# Reading a nanobody interface, one substitution at a time

The starting design is a 120-residue nanobody with no reliably predicted position on its target, a phenylacetic acid degradation protein from Comamonadaceae. Every structure and every effect on binding described here is computed, and none is measured in a laboratory.

Target sequence: MLDTPTPPGPGWKVRSLTGFIEHAGPLWARREDGGWAYGFAVAPQHLNPAGSAHGGALMTLMDHALSAIAWEACERSPCVTLQMDSHFVSPVRPGQFVEARAEVVERTGSLVFMRGELRTSESLVLTASALMKTLK

Starting nanobody: QVQLVESGGGVVQPGRSLRLSCAASGFTFRIKPMGWYRQAPGKQRELVASIGIGGYMTNYADSVKGRFTISRDNSKNTMYLQMNSLKPEDTAVYYCATRKDWFRLNDYYWGQGTQVTVSS

Backbone model:
Amino acid sequence: MLDTPTPPGPGWKVRSLTGFIEHAGPLWARREDGGWAYGFAVAPQHLNPAGSAHGGALMTLMDHALSAIAWEACERSPCVTLQMDSHFVSPVRPGQFVEARAEVVERTGSLVFMRGELRTSESLVLTASALMKTLK
Amino acid sequence: QVQLVESGGGVVQPGRSLRLSCAASGFTFRIKPMGWYRQAPGKQRELVASIGIGGYMTNYADSVKGRFTISRDNSKNTMYLQMNSLKPEDTAVYYCATRKDWFRLNDYYWGQGTQVTVSS
Repeated sequence: MLDTPTPPGPGWKVRSLTGFIEHAGPLWARREDGGWAYGFAVAPQHLNPAGSAHGGALMTLMDHALSAIAWEACERSPCVTLQMDSHFVSPVRPGQFVEARAEVVERTGSLVFMRGELRTSESLVLTASALMKTLK
Repeated sequence: QVQLVESGGGVVQPGRSLRLSCAASGFTFRIKPMGWYRQAPGKQRELVASIGIGGYMTNYADSVKGRFTISRDNSKNTMYLQMNSLKPEDTAVYYCATRKDWFRLNDYYWGQGTQVTVSS
């Protein structure tokens, strides 16, 4: 177990979650105005062979943010990702902190239309649109 | 087009209760996080409480925890703030608000505000 890492700023806390995110993290979270932001501190385990954050790691962070916000929108019923379209805008280097935020665009029946962004303090990293479905 | 209209403010004695309402129109209320903010004379506007789109994710300023309760009714496009055990320090103009863009922190729609005055 690594030492408790330094928070990237006020209000950020590491979450202890089991499953895939346990391996892809550590996952950071911060409460924000009726929602949550999430983040990764990019470390060697997140890198592709060229030394940038792996696209899959970035998509994992984005999916977590989308899923958490969709879950709230669905009265905390289980939701699954049906589709996520991503545009990778800027690379991320070791030592950078990537923040993920998501919002609902619309909900129709069991479908939740979402968008999200990943950002560092300096740049837009990724934009996403997604379709989530409630399992009822 | 976006309108946020606060109501329920007034003058009350310490220890009493008030319930604020925020009627929303001009946007899809049920998919937007909402918040109550307040500003006392000579002070910066501060978050009092916020609520997520499903009504489960709530957050409160430390100064109001245990005394104030935020809620929403998505069928009526209305957010509420139940304020119990009011103190003189709660005196402020109370605003309801929502972000225009979730990805930018300083871009809000604001209501006109409702005055709450707690004095003996």

Residues are numbered sequentially along each chain. Every substitution is in the nanobody, whose binding loops are CDR1, CDR2 and CDR3, and is compared with the baseline, the best design so far.

## 1. R99K

Does R99K, at a CDR3 position whose contacts are unknown, give the target a stronger partner? No, the prediction is a weaker one, still without a reliable placement. Lysine keeps the positive charge, so arginine's reach or hydrogen bonding may matter.

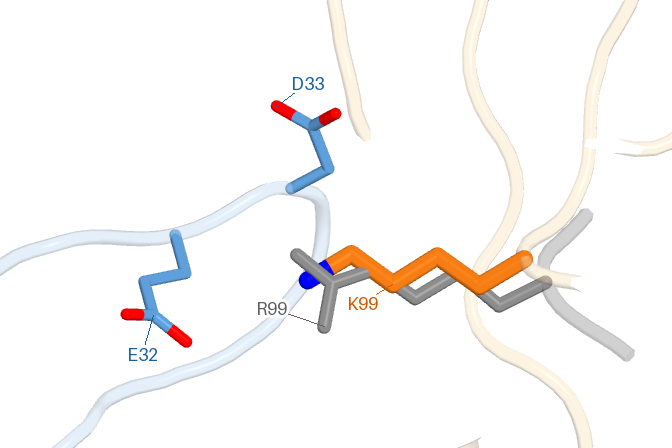
R99K with target E32 and D33, showing the old side chain in gray, the new in orange and target residues in blue. In every panel, a dashed line is a polar contact in that particular model; the text follows the consensus of the predictions, so the two can differ.

## 2. Y56F

Can we make Y56F, in the still unplaced CDR2, without losing binding? Yes, predicted binding holds steady, and the baseline keeps tyrosine. F56 rests against target E72, E75 and R76, and its backbone hydrogen-bonds to E72 and R76. The hydroxyl seems dispensable.

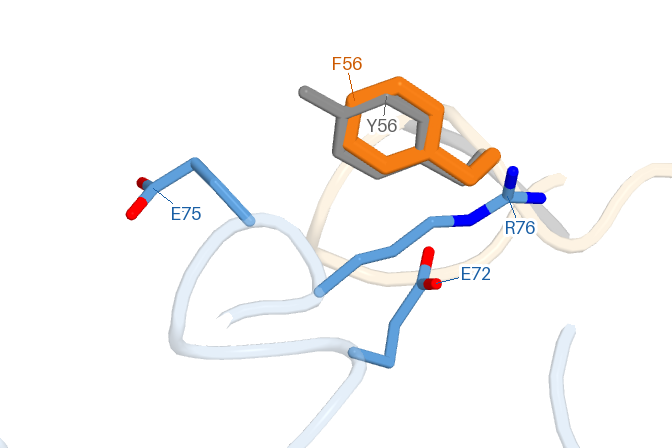
Y56F with target E72, E75 and R76.

## 3. G54M

How does G54M, replacing a CDR2 glycine with no established contacts, change affinity? It probably lowers it, according to the model. The complex remains too uncertain to explain why, though glycine allows backbone shapes that methionine disfavors.

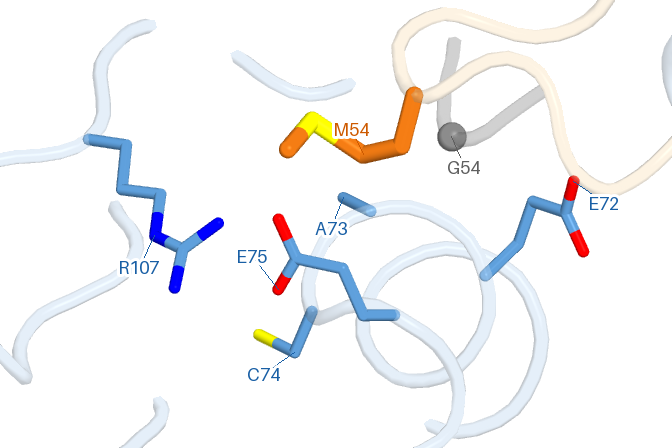
G54M with target E72, A73, C74, E75 and R107.

## 4. F103Y

Would F103Y, at another CDR3 position with unknown partners, bind more weakly or more strongly? More weakly, the prediction suggests. No dependable placement emerges, so it is only a guess that the added hydroxyl is costly to bury.

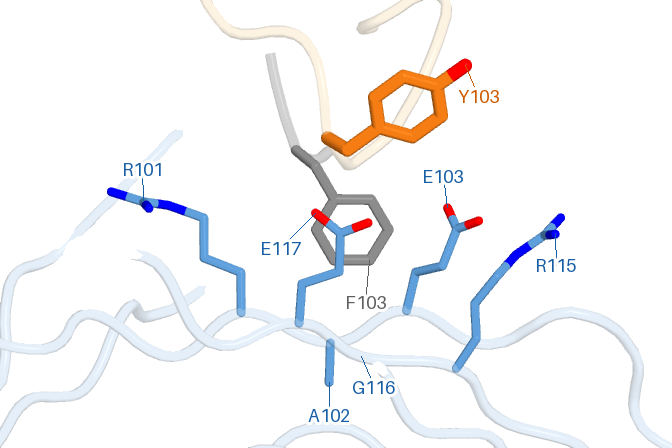
F103Y with target R101, E103, R115 and E117.

## 5. M57D

Binder M57, in CDR2, likewise has no trustworthy contacts. Does M57D make a stronger partner? Yes, a far stronger one in the prediction, and it becomes the baseline. D57 forms a salt bridge with target R31 and a hydrogen bond to target W36. Its carboxylate probably anchors the loop as methionine could not.

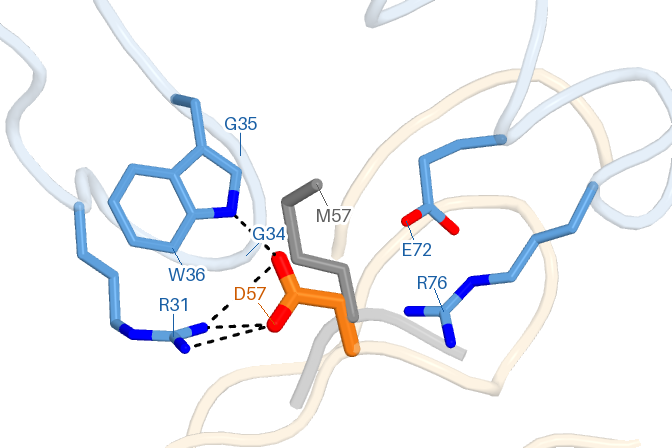
M57D with target R31, W36, E72 and R76.

## 6. W102A

Binder W102, in CDR3, lies against target D33, G35, R101 and E103. Can we make W102A without losing binding? Yes, predicted binding improves greatly, and the substitution is kept.

A102 touches target E103 and hydrogen-bonds to it through its own backbone. Binder L105 gains contact with target R101, while binder F103 loses target A102. The rigid indole may have fitted poorly on this charged patch.

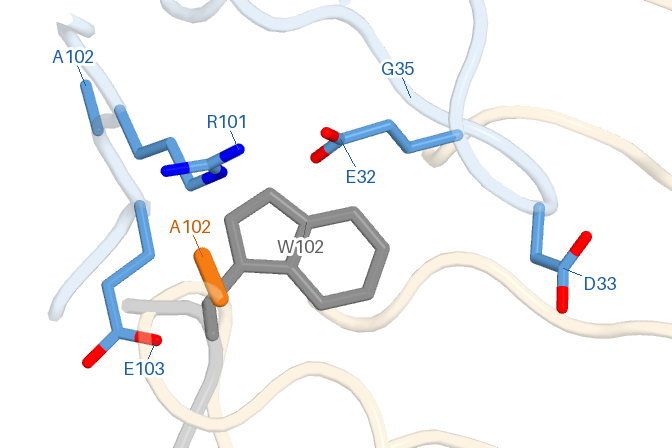
W102A with target D33, G35, R101 and E103.

## 7. D101S

Binder D101, in CDR3, only grazes target E103. What does D101S do to affinity? The model leaves it about unchanged, so aspartate stays. Serine grazes the same residue, suggesting a peripheral position, although binder I53 and F103 gain contacts with target V104 and A102, respectively.

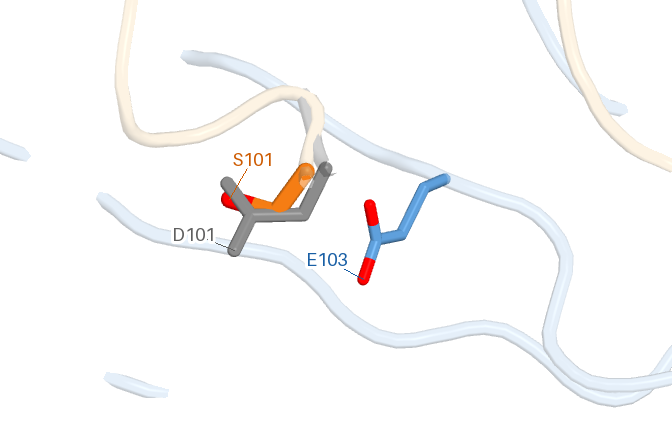
D101S with target E103.

## 8. R30G

In CDR1, binder R30 forms a salt bridge with target E106. Would R30G be weaker or stronger? Probably neither: the predictions are roughly equal, and arginine stays. Glycine makes no lasting contact, so the bridge seems to contribute little.

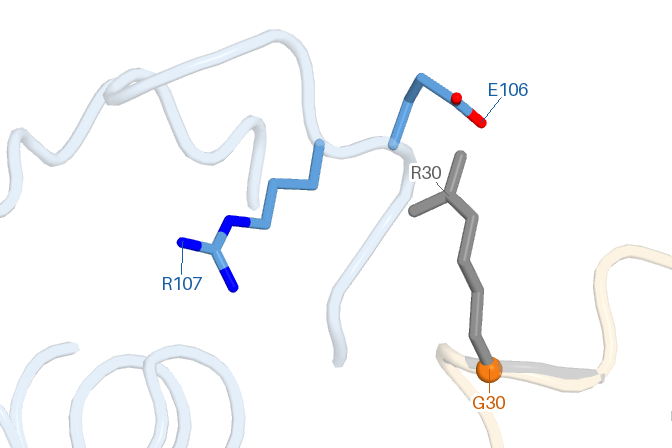
R30G with target E106 and R107.

## 9. Y56G

Binder Y56 now leans on target E75 and R76. Does Y56G give the target a stronger partner? No, a weaker one is predicted. Glycine has no steady contact. Binder S50 also loses target D33 and G34, and binder D57 replaces I53 against target E72. Since phenylalanine was tolerated earlier, the ring probably provides useful support.

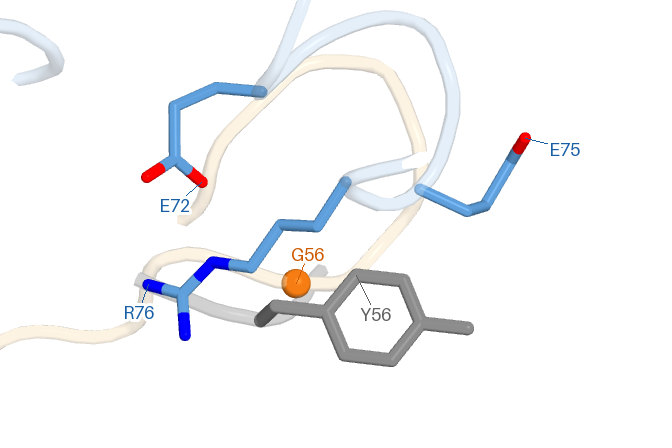
Y56G with target E72, E75 and R76.

## 10. D57Y

Binder D57 bonds to target R31 and W36 but sits near the like-charged target E72. Is D57Y safe for binding? No, computed binding drops. Tyrosine touches all three without the salt bridge or hydrogen bond, and binder R99 loses its bridge to target E32. Packing appears a poor replacement for these polar bonds.

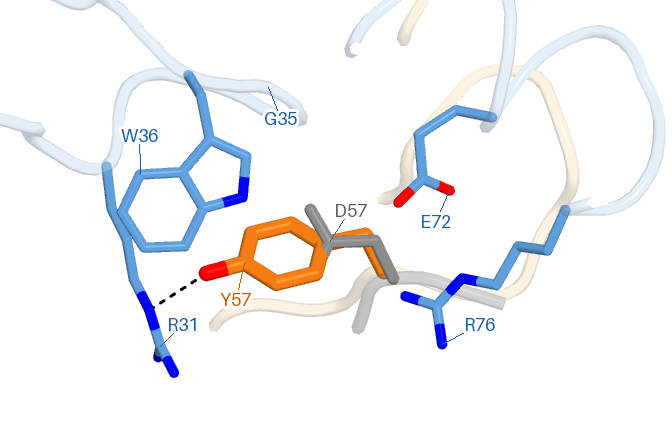
D57Y with target R31, W36 and E72.

## 11. T58M

Binder T58, in CDR2, just brushes target R31. How does T58M change affinity? Hardly at all in the prediction, so threonine stays. Methionine makes the same marginal contact, suggesting that this side chain lies mostly outside the interface.

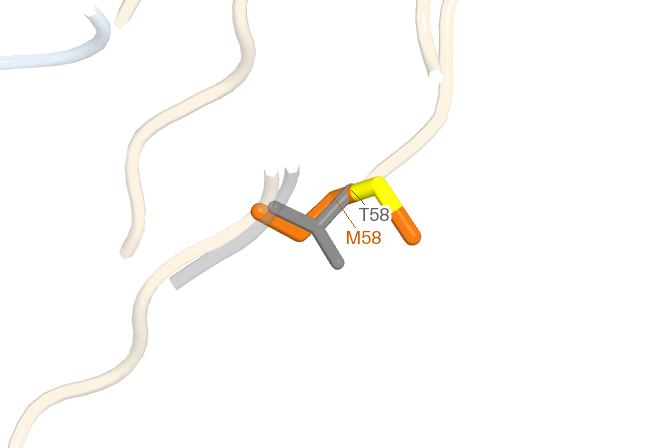
T58M, with no target residue near enough to draw.

## 12. R99Y

Binder R99 holds target E32 through a salt bridge and a hydrogen bond to its backbone. Would R99Y bind more weakly or more strongly? Far more weakly, the model predicts. Tyrosine only skims target E103. Binder L105 loses target R101, though binder F103 regains target A102. Together with the lysine result, this points to a need for arginine's guanidinium group.

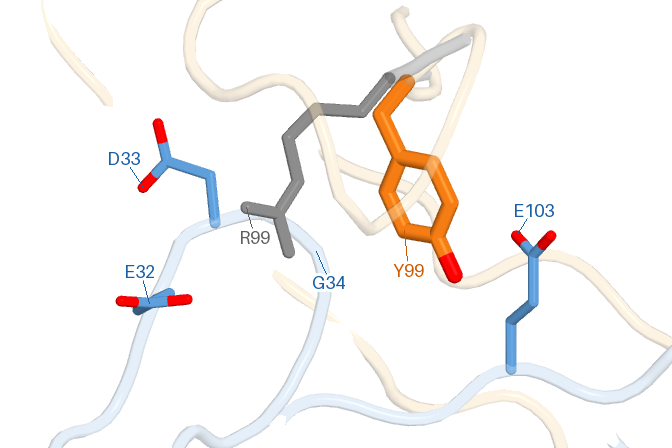
R99Y with target E32, D33, G34 and E103.

## 13. I53S

Binder I53, in CDR2, presses against target E72 and A73. Does I53S make a stronger partner? Yes, it is predicted to, and it joins the baseline.

Serine hardly reaches either residue, but the backbone of binder G54 gains hydrogen bonds to target E72, and binder R30 gains one to the backbone of target R107. The smaller side chain plausibly lets the loop settle closer.

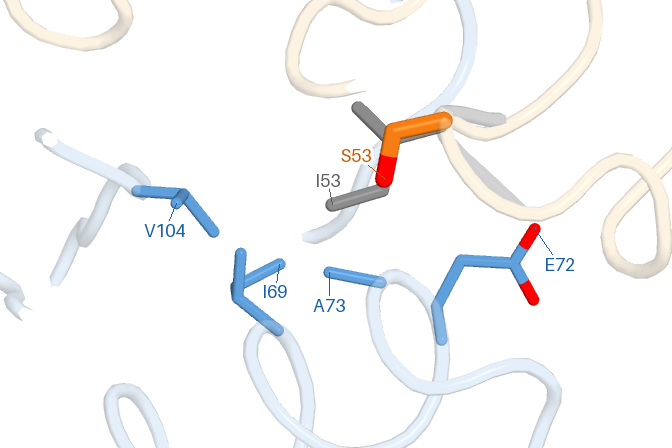
I53S with target I69, E72, A73 and V104.

## 14. I51W

Binder I51, in CDR2, has only a glancing contact with target G34. Can we make I51W without losing binding? No, predicted binding falls sharply. Tryptophan's contact is just as faint. Binder S53 gains target A73, but binder G54 loses its bonds to target E72, and binder S50 leaves target D33. The bulk probably distorts the loop.

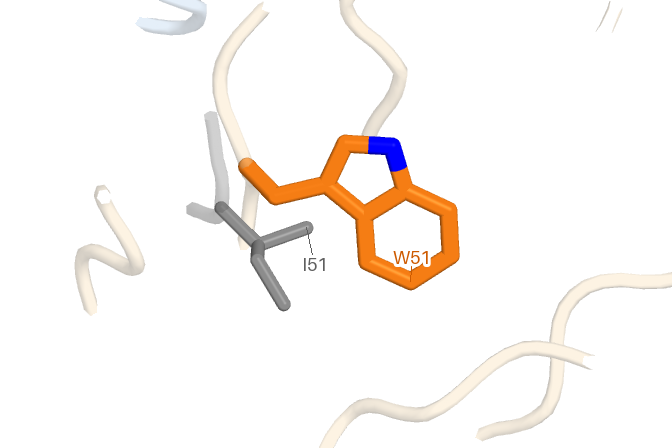
I51W, with no target residue near enough to draw.

## 15. N59W

Binder N59, in CDR2, rests on target R31. How does N59W change affinity? It is expected to lower it. Tryptophan rests on the same arginine, and the contacts do not explain the loss.

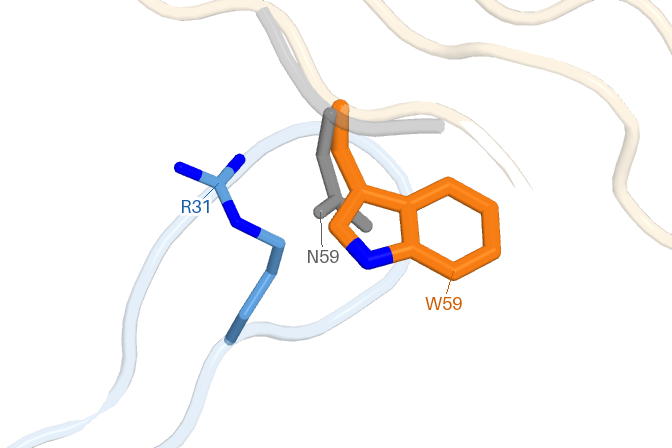
N59W with target R31.

## 16. I31Y

Binder I31, in CDR1, sits against target V104. Would I31Y be weaker or stronger? Roughly equal in the model, so isoleucine stays.

Tyrosine spans target V104 through R107, hydrogen-bonding to E106 and the R107 backbone, and binder P33, F103 and Y108 gain packing. However, binder R30 loses its bonds to target E106 and R107, and binder D57 no longer packs against target E72. Gains and losses may cancel.

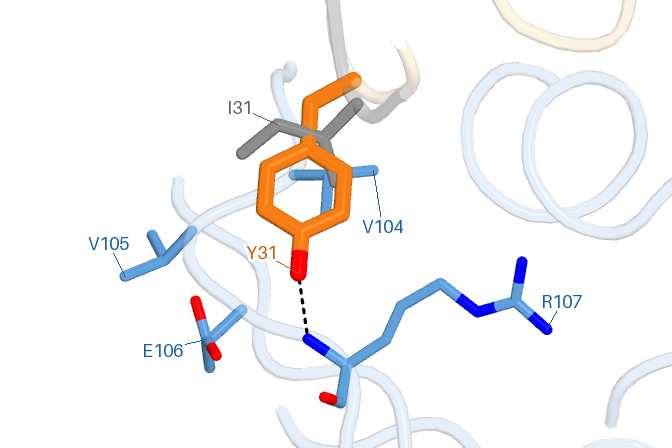
I31Y with target V104, V105, E106 and R107.

## 17. A102R

Binder A102 meets target E103 through packing and a backbone hydrogen bond. Does A102R give the target a stronger partner? No, an equivalent one is predicted, and alanine stays.

Arginine keeps those contacts and adds a salt bridge to target E32 and hydrogen bonds to the backbone of target G34 and G35. Binder T58 and R99 also gain bonds. But the arginine approaches the positive target R101, and binder D57 loses its bonds to target R31 and W36, perhaps offsetting the gains. Size alone seems not to explain tryptophan's poorer showing here.

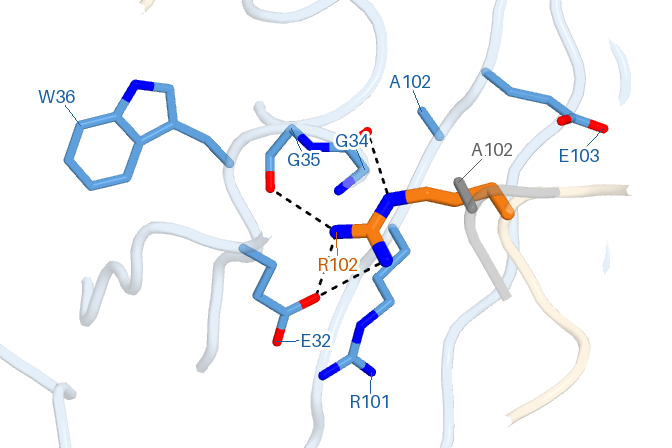
A102R with target E32, G34, G35, R101 and E103.

## The design and its interface

The best design overall carries M57D, W102A and I53S. It is predicted to bind far better than the start, with a confidently modelled interface.

Final nanobody: QVQLVESGGGVVQPGRSLRLSCAASGFTFRIKPMGWYRQAPGKQRELVASIGSGGYDTNYADSVKGRFTISRDNSKNTMYLQMNSLKPEDTAVYYCATRKDAFRLNDYYWGQGTQVTVSS

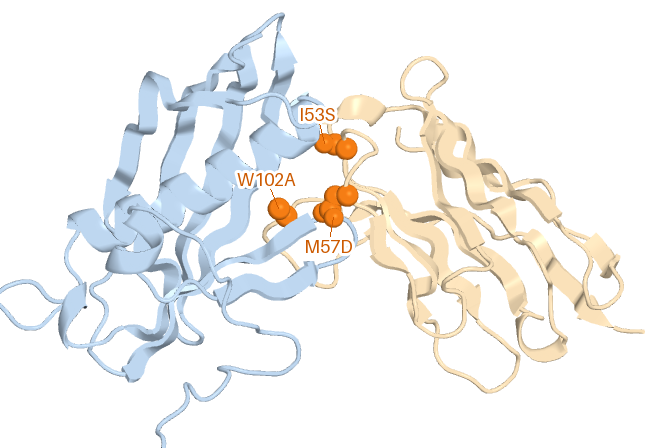
The final complex, with the target in pale blue, the binder in pale orange and side chains that differ from the start as orange spheres.

## What this target wants

In the binder's CDR2, the predictions favor aspartate at 57 facing target R31 and W36, and an aromatic ring at 56 against target E75 and R76. They also favor small residues at 53 and 54, probably so that the backbone from 54 to 57 can hydrogen-bond to target E72.

In CDR3, they favor phenylalanine at 103, lying across target R101, E103 and R115 through E117, and either compact alanine or flexible arginine at 102. Arginine is preferred at 99, although its earlier bridge to target E32 is not among the final contacts. Binder Y37, S50 and Y108 surround target D33, but their importance is untested.

Binder positions 30, 31, 58 and 101 tolerate the substitutions tried, and extra contacts alone do not ensure better predicted binding. The predictions argue against tryptophan at 51, 59 or 102, tyrosine at 57, 99 or 103, methionine at 54 or 57, lysine at 99, and removing the ring at 56.